Interviewer: What surface does this nanobody cover?

Designer: A largely hydrophobic patch of helices and a neighboring strand on a sterol-binding domain protein from Thermotogae. All structures and binding outcomes here are computed, not measured.

Interviewer: The target sequence is: MTVREAVCKIKSLRAERLSEISGTYMFFIAGGEPSKFAVEILDGRLEVYEEDKPSDCSISTDLETFEGIVGGAVNPFAAFMSGKLKISGDLTFAMKLNKLLGGE

The starting nanobody, numbered sequentially rather than by an antibody scheme, is: QLQLVESGGGLVQAGGSLRLSCTASGSVIELGWFRQGPGKEREFVASIFVMNMSGYYVDSVKGRFTISRDNAKNTLYLQMNSLKSEDTAVYYCAAMWGSYEANEEHWGKGTRVTVSS

In silico complex, binder last:
Amino acid sequence: MTVREAVCKIKSLRAERLSEISGTYMFFIAGGEPSKFAVEILDGRLEVYEEDKPSDCSISTDLETFEGIVGGAVNPFAAFMSGKLKISGDLTFAMKLNKLLGGE
Amino acid sequence: QLQLVESGGGLVQAGGSLRLSCTASGSVIELGWFRQGPGKEREFVASIFVMNMSGYYVDSVKGRFTISRDNAKNTLYLQMNSLKSEDTAVYYCAAMWGSYEANEEHWGKGTRVTVSS
């Protein structure tokens, strides 16, 4: 799954599932296109911006790791433990978002 | 400060079983097991997401290993059944907590599992 496809999937998340999380998530994907995007979830509404936004949680990784995670080939926990995924801010929000997007 | 303490390793014959334990103090988001076989890099084995107890496994152990957590005891388990010689490794407990990147405090010291034929 490409970065563009992942952004599209995020935009299609149902509002019902969004009520469990709120906040702004910033992604930096070295070598990706887009190479950065923000997901803002507020009052069950989700917006995606392909620019820097103030965020509650920032996720930094490279394209290979990102594609592996969203494609289900790379476990995000394993990526974090190996230093391929760096997370700033509230890790609980990052994991909740990953569960919404994950290979479920 | 998070503290991870593994136990349960040992010598076992092929086809046998072992149960690894890891006590994790403090708040964690996800817990798991990695292993490092002789001459190999450390590899992911299994993890459990604390909020809903969902488990994830590397393909080579699916159906043979079961990860679980006792919330009351703050203890992570790995039940290893139908053990094979290729499962011989040092098994490390690992935890996701805190921020930014993993460091030595995110890892246990390891417990050795040896599977003999």

Binder E30 rests against target F77. Would binding suffer with E30Q?

Designer: No, it is predicted to hold steady. Glutamine still meets F77, suggesting that this contact needs no charge, although the binder loses a hydrogen bond to target I87 and a salt bridge to target K86. The swap isn't kept.

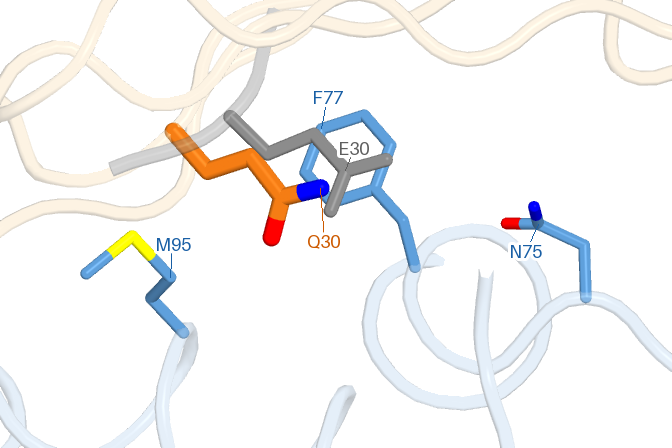
E30Q near target N75, F77 and M95, with the old side chain gray, the new orange and the target blue. Each close-up shows one of several predicted models, with close polar atoms joined by dashes; the text follows the consensus of the predictions, so the two can differ.

Interviewer: Binder S99 grazes target I87 and L91, while binder A102 meets target F80 and M81. I'm considering ordering S99Y with A102L. Better or worse?

Designer: Far worse in the prediction, with no reliable pose. Both swaps add bulk, so crowding is possible.

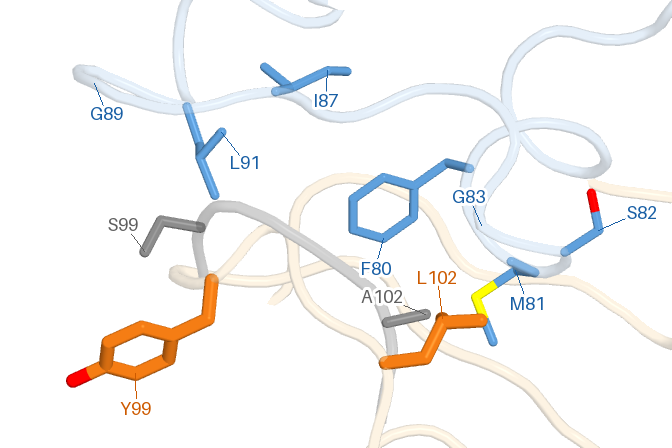
S99Y and A102L near target F80, M81, I87 and L91.

Interviewer: Binder A95 brushes target F77 and M81, and binder G98 brushes target L91. Would A95F with G98I be preferred?

Designer: No, the starting design is predicted to bind far better. The mutant's placement is uncertain. Larger side chains might distort this binder loop, but neither swap can be singled out.

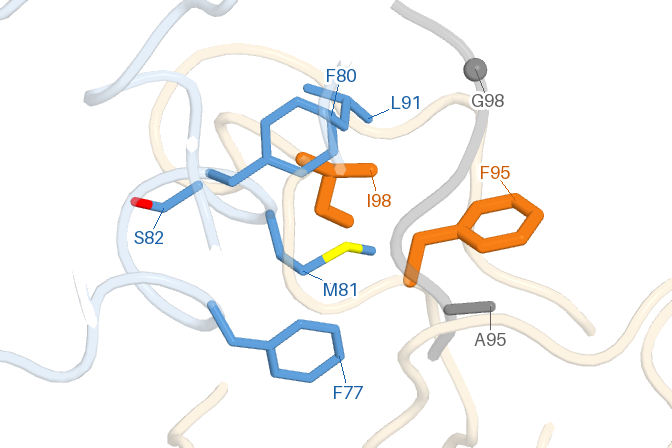
A95F and G98I laid onto the earlier pose, near target F77, M81 and L91.

Interviewer: Binder Y100 lies along target K86, I87 and S88, with a backbone hydrogen bond to I87. Tighter or looser after Y100D?

Designer: Looser, as modelled, and without a dependable pose. A short, charged aspartate probably cannot cover the strand as tyrosine does.

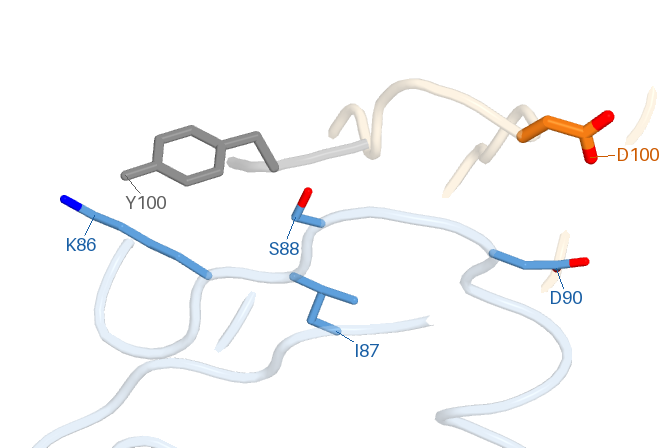
Y100D laid onto the earlier pose, near target K86, I87 and S88.

Interviewer: Binder E30 touches target F77, and Y100 lines that strand. Would combining E30D and Y100F hurt?

Designer: Yes, predicted binding suffers greatly. One swap shortens the acid and the other removes a hydroxyl, but there is no trustworthy pose to explain the loss.

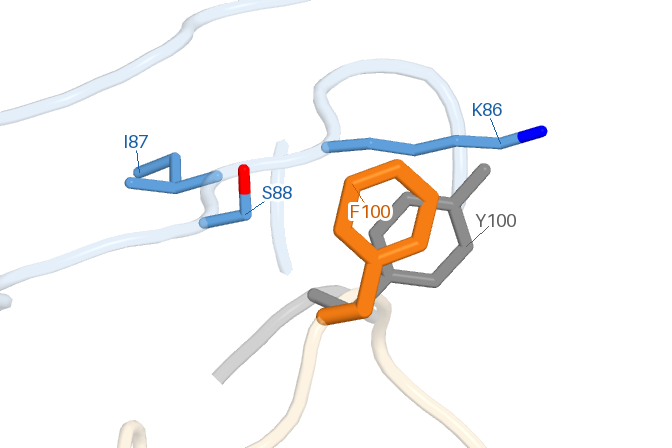
Y100F beside target K86, I87 and S88.

Interviewer: Suppose I order S99Y alone, replacing the serine that skims target I87 and L91. Better or worse?

Designer: Worse; predicted binding drops and the pose is uncertain. Tyrosine is unfavorable even without A102L, perhaps because its ring lacks room.

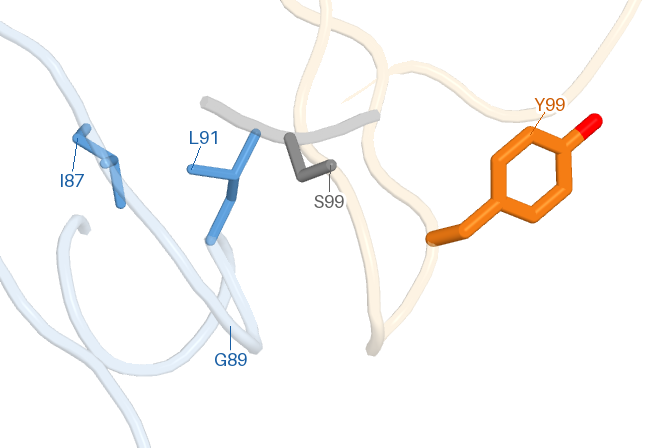
S99Y laid onto the earlier pose, near target I87, G89 and L91.

Interviewer: Binder E30 contacts target F77, and binder Y56 just reaches target N75. Is E30W with Y56H preferable?

Designer: No, neither design has a predicted edge, so the original stays. Tryptophan spreads across target P76, F77 and A94, and histidine meets target E104. Losses elsewhere, including binder M96 against target F77, may offset those gains.

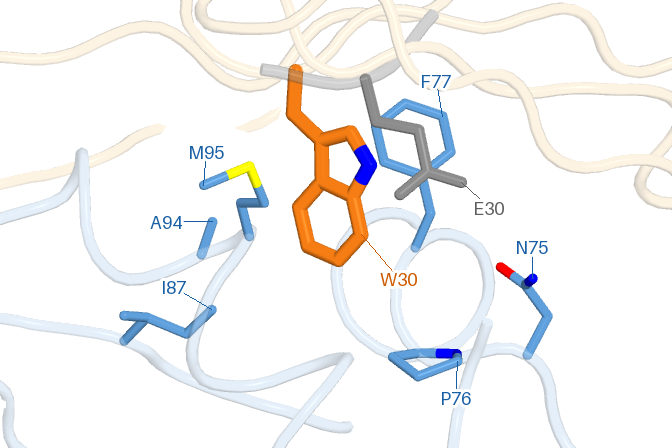
E30W near target P76, F77 and A94.

Interviewer: Binder F49 leans on target M95. Tighter or looser with F49I?

Designer: Neither, really, in the prediction. Isoleucine keeps the contact, suggesting that a hydrophobic side chain suffices here without a ring. F49 stays.

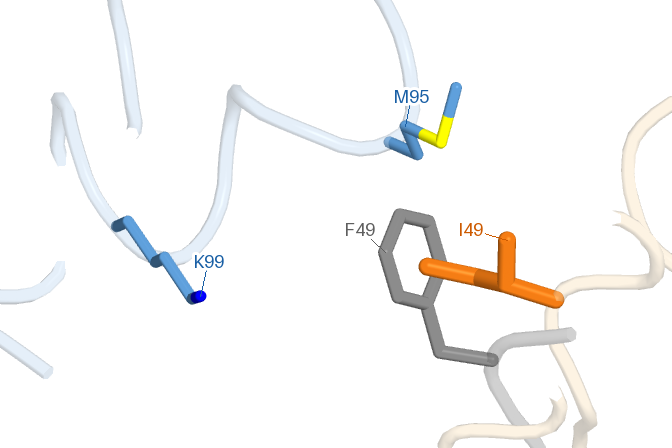
F49I beside target M95 and K99.

Interviewer: Binder A102 sits against target F80 and M81. Would binding suffer with A102M?

Designer: Yes, it is expected to weaken, and no convincing pose emerges. Methionine suits greasy neighbors chemically, so size is the likelier problem, which also fits the mutant containing A102L.

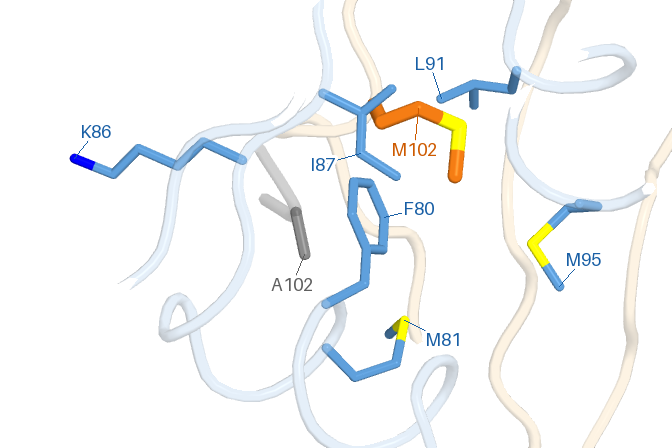
A102M laid onto the earlier pose, near target F80 and M81.

Interviewer: Binder M51 touches target K96, while binder E105 has no stable target contact. If I order M51S with E105G, is binding better or worse?

Designer: Better, by prediction, making this the best design so far. The pose shifts, with serine grazing target M95 and glycine grazing target F80 and M81. Binder M96 gains target A94, and binder Y100 gains target G89 while losing its bond to I87. Trimming side chains may let the binder resettle, but I can't credit either swap alone.

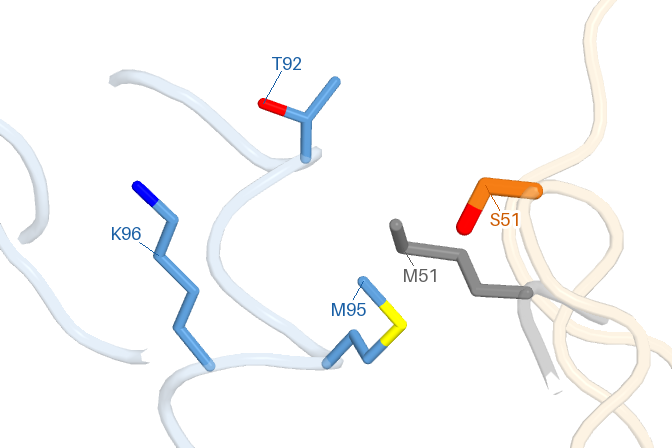
M51S near target T92, M95 and K96.

Interviewer: In that design, binder E30 and A94 both touch target F77, and the alanine also meets target M81. Would adding E30L and A94M be preferred?

Designer: No, the best design so far is predicted to bind far better. The mutant cannot be placed reliably. Crowding around F77 is plausible, though the two effects aren't separated.

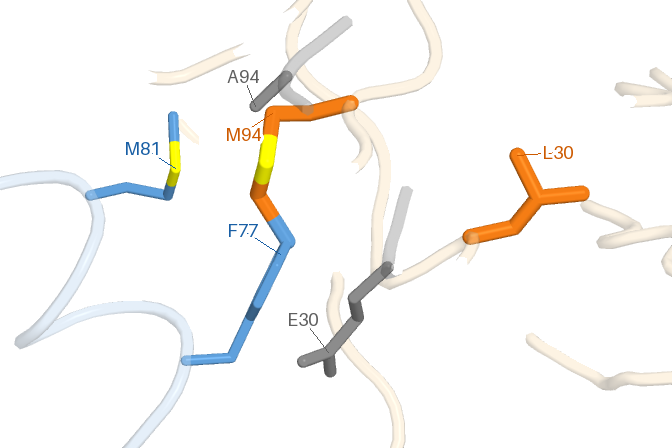
E30L and A94M near target F77 and M81.

Interviewer: Binder S51 only skims target M95. Tighter or looser after S51R?

Designer: Tighter, as computed, and the swap is carried forward. In a shifted pose, arginine lies against target I21, Y25 and T92, hydrogen bonds to Y25 and the S22 backbone, and forms a salt bridge with D90. Its reach and positive, hydrogen-donating tip probably suit this polar rim. Binder E30 also gains a hydrogen bond to the backbone of target L91.

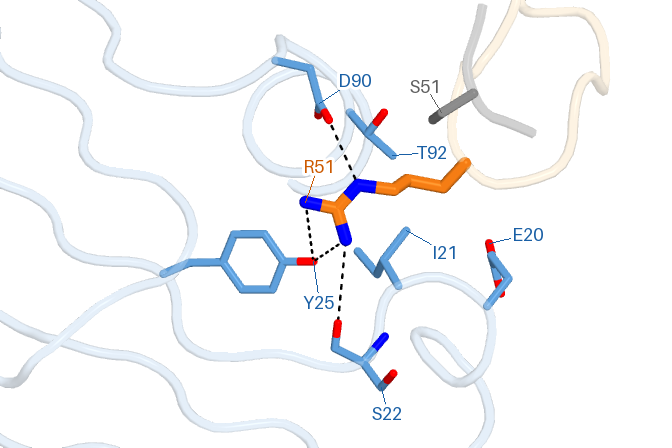
S51R near target S22, Y25 and D90, with the old binder laid onto the new pose.

Interviewer: Besides making that bond, binder E30 now touches target F77 and L91 and sits near the like-charged target D90. Would E30Q hurt here?

Designer: Yes, predicted binding suffers. Glutamine removes the repulsion but keeps only F77, and binder R51 loses target T92. The backbone bond may outweigh the charge penalty, which would explain why this swap is neutral in the starting pose, where that bond is absent.

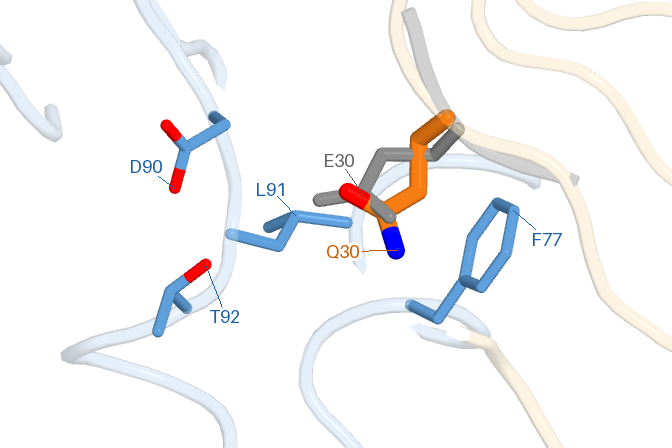
E30Q near target F77, D90 and L91.

Interviewer: Binder N52 meets target E20, and binder E101 brushes target S88. Would I be ordering a better or worse binder with N52L and E101I?

Designer: A far worse one, by prediction. Leucine contacts target T92 and K96, isoleucine finds no steady partner, and binder E30 loses target L91. That loss may contribute, but either swap could be responsible.

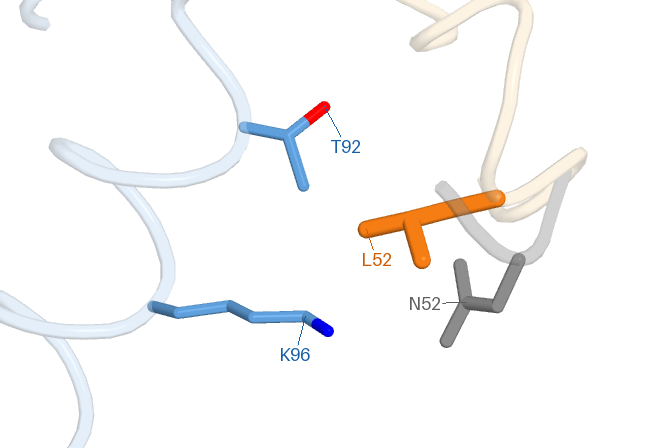
N52L near target T92 and K96, with the old binder laid onto the new pose.

Interviewer: Binder I29 rests on target D90, and binder E30 bonds to target L91. Is I29V with E30D preferable to the best design so far?

Designer: No, its predicted binding is much weaker, with no reliable pose. Both side chains get shorter and may no longer reach their partners.

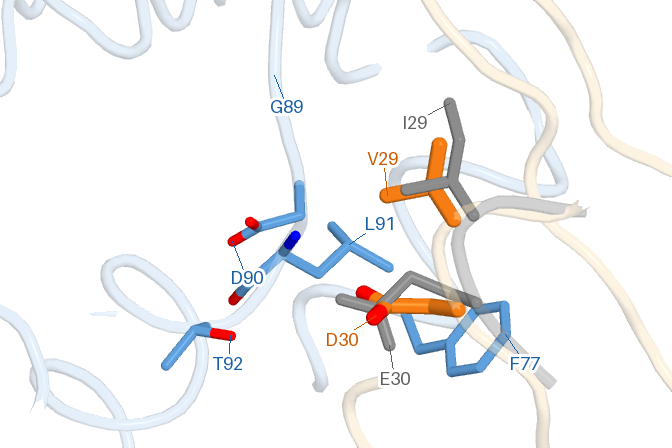
I29V and E30D laid onto the earlier pose, near target F77, D90 and L91.

Interviewer: Binder A102 now has no lasting target contact. Tighter or looser after A102G?

Designer: Much looser, as modelled. Glycine has no steady contact either, yet the pose shifts, separating binder I29 from target D90 and breaking binder E30's backbone bond. Local contacts don't explain this; glycine may make the loop too flexible.

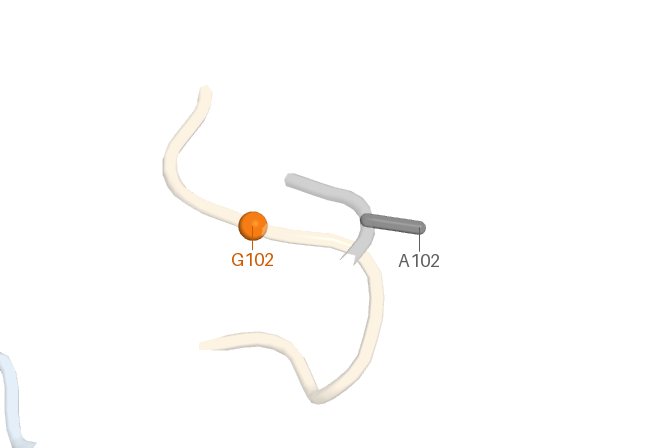
A102G, with no target residue close enough to draw.

Interviewer: Binder Y100 now pairs backbones with target G89 and hydrogen bonds to target D90. Would binding suffer with Y100H?

Designer: Yes, it is predicted to drop. Histidine holds no steady contact, the pose moves, and the same I29 and E30 interactions disappear. As with aspartate, a smaller side chain seems unable to replace tyrosine.

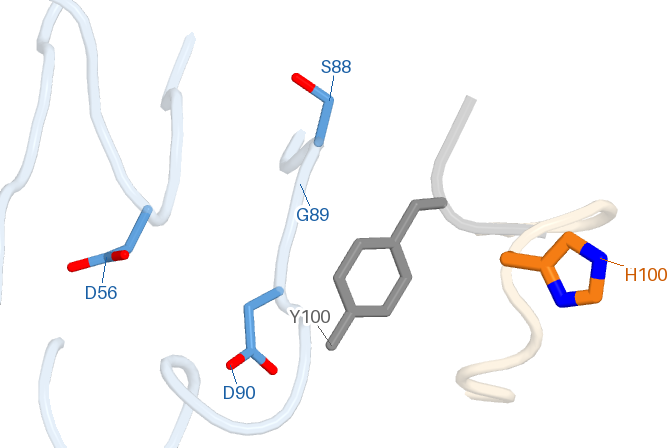
Y100H near target S88, G89 and D90.

Interviewer: Binder L31 hardly reaches target F77. Should I expect better or worse binding if I order L31D?

Designer: Worse, according to the prediction. Aspartate also just brushes F77, but the pose shifts and binder E30 loses its bond to target L91. Leucine may support the nanobody's own packing, which a charge would disturb.

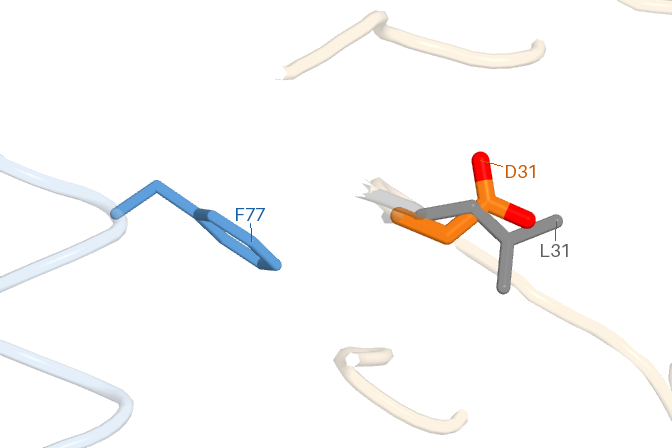
L31D near target F77, with the old binder laid onto the new pose.

Interviewer: Which design is best overall?

Designer: The one carrying M51R and E105G relative to the start. It is predicted to bind far better than the original, with moderate confidence in its interface.

Its sequence is: QLQLVESGGGLVQAGGSLRLSCTASGSVIELGWFRQGPGKEREFVASIFVRNMSGYYVDSVKGRFTISRDNAKNTLYLQMNSLKSEDTAVYYCAAMWGSYEANEGHWGKGTRVTVSS

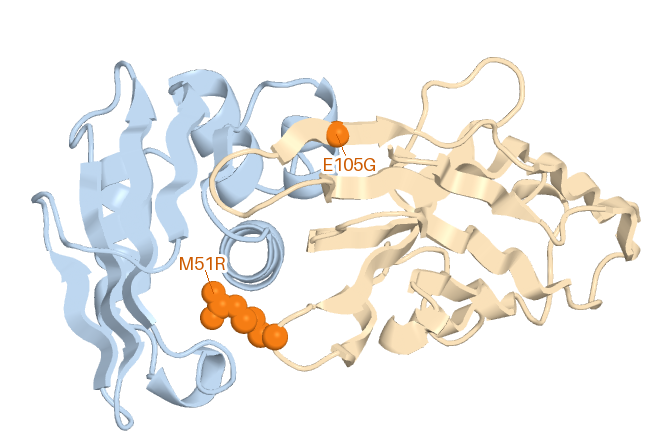
The final complex, with the target pale blue, the binder pale orange and the changes M51R and E105G as orange spheres.

Interviewer: What does this target want from a binder?

Designer: The predictions favor a hydrophobic center with well-placed polar contacts around it. Binder F34, F44, F49, A94, M96 and W107 together cover target F77, F80, M81, L91 and M95. At the rim, they favor arginine at binder position 51 for target S22, Y25 and D90, glutamate at 30 for the target's L91 backbone, and tyrosine at 100 for target G89 and D90.

In the binder, they favor keeping serine at 99 and alanine at 102, and avoiding added bulk at either, glycine at 102 or aspartate at 31. Even residues that hardly meet the target can matter, and a swap tolerated in one pose can cost predicted binding in another.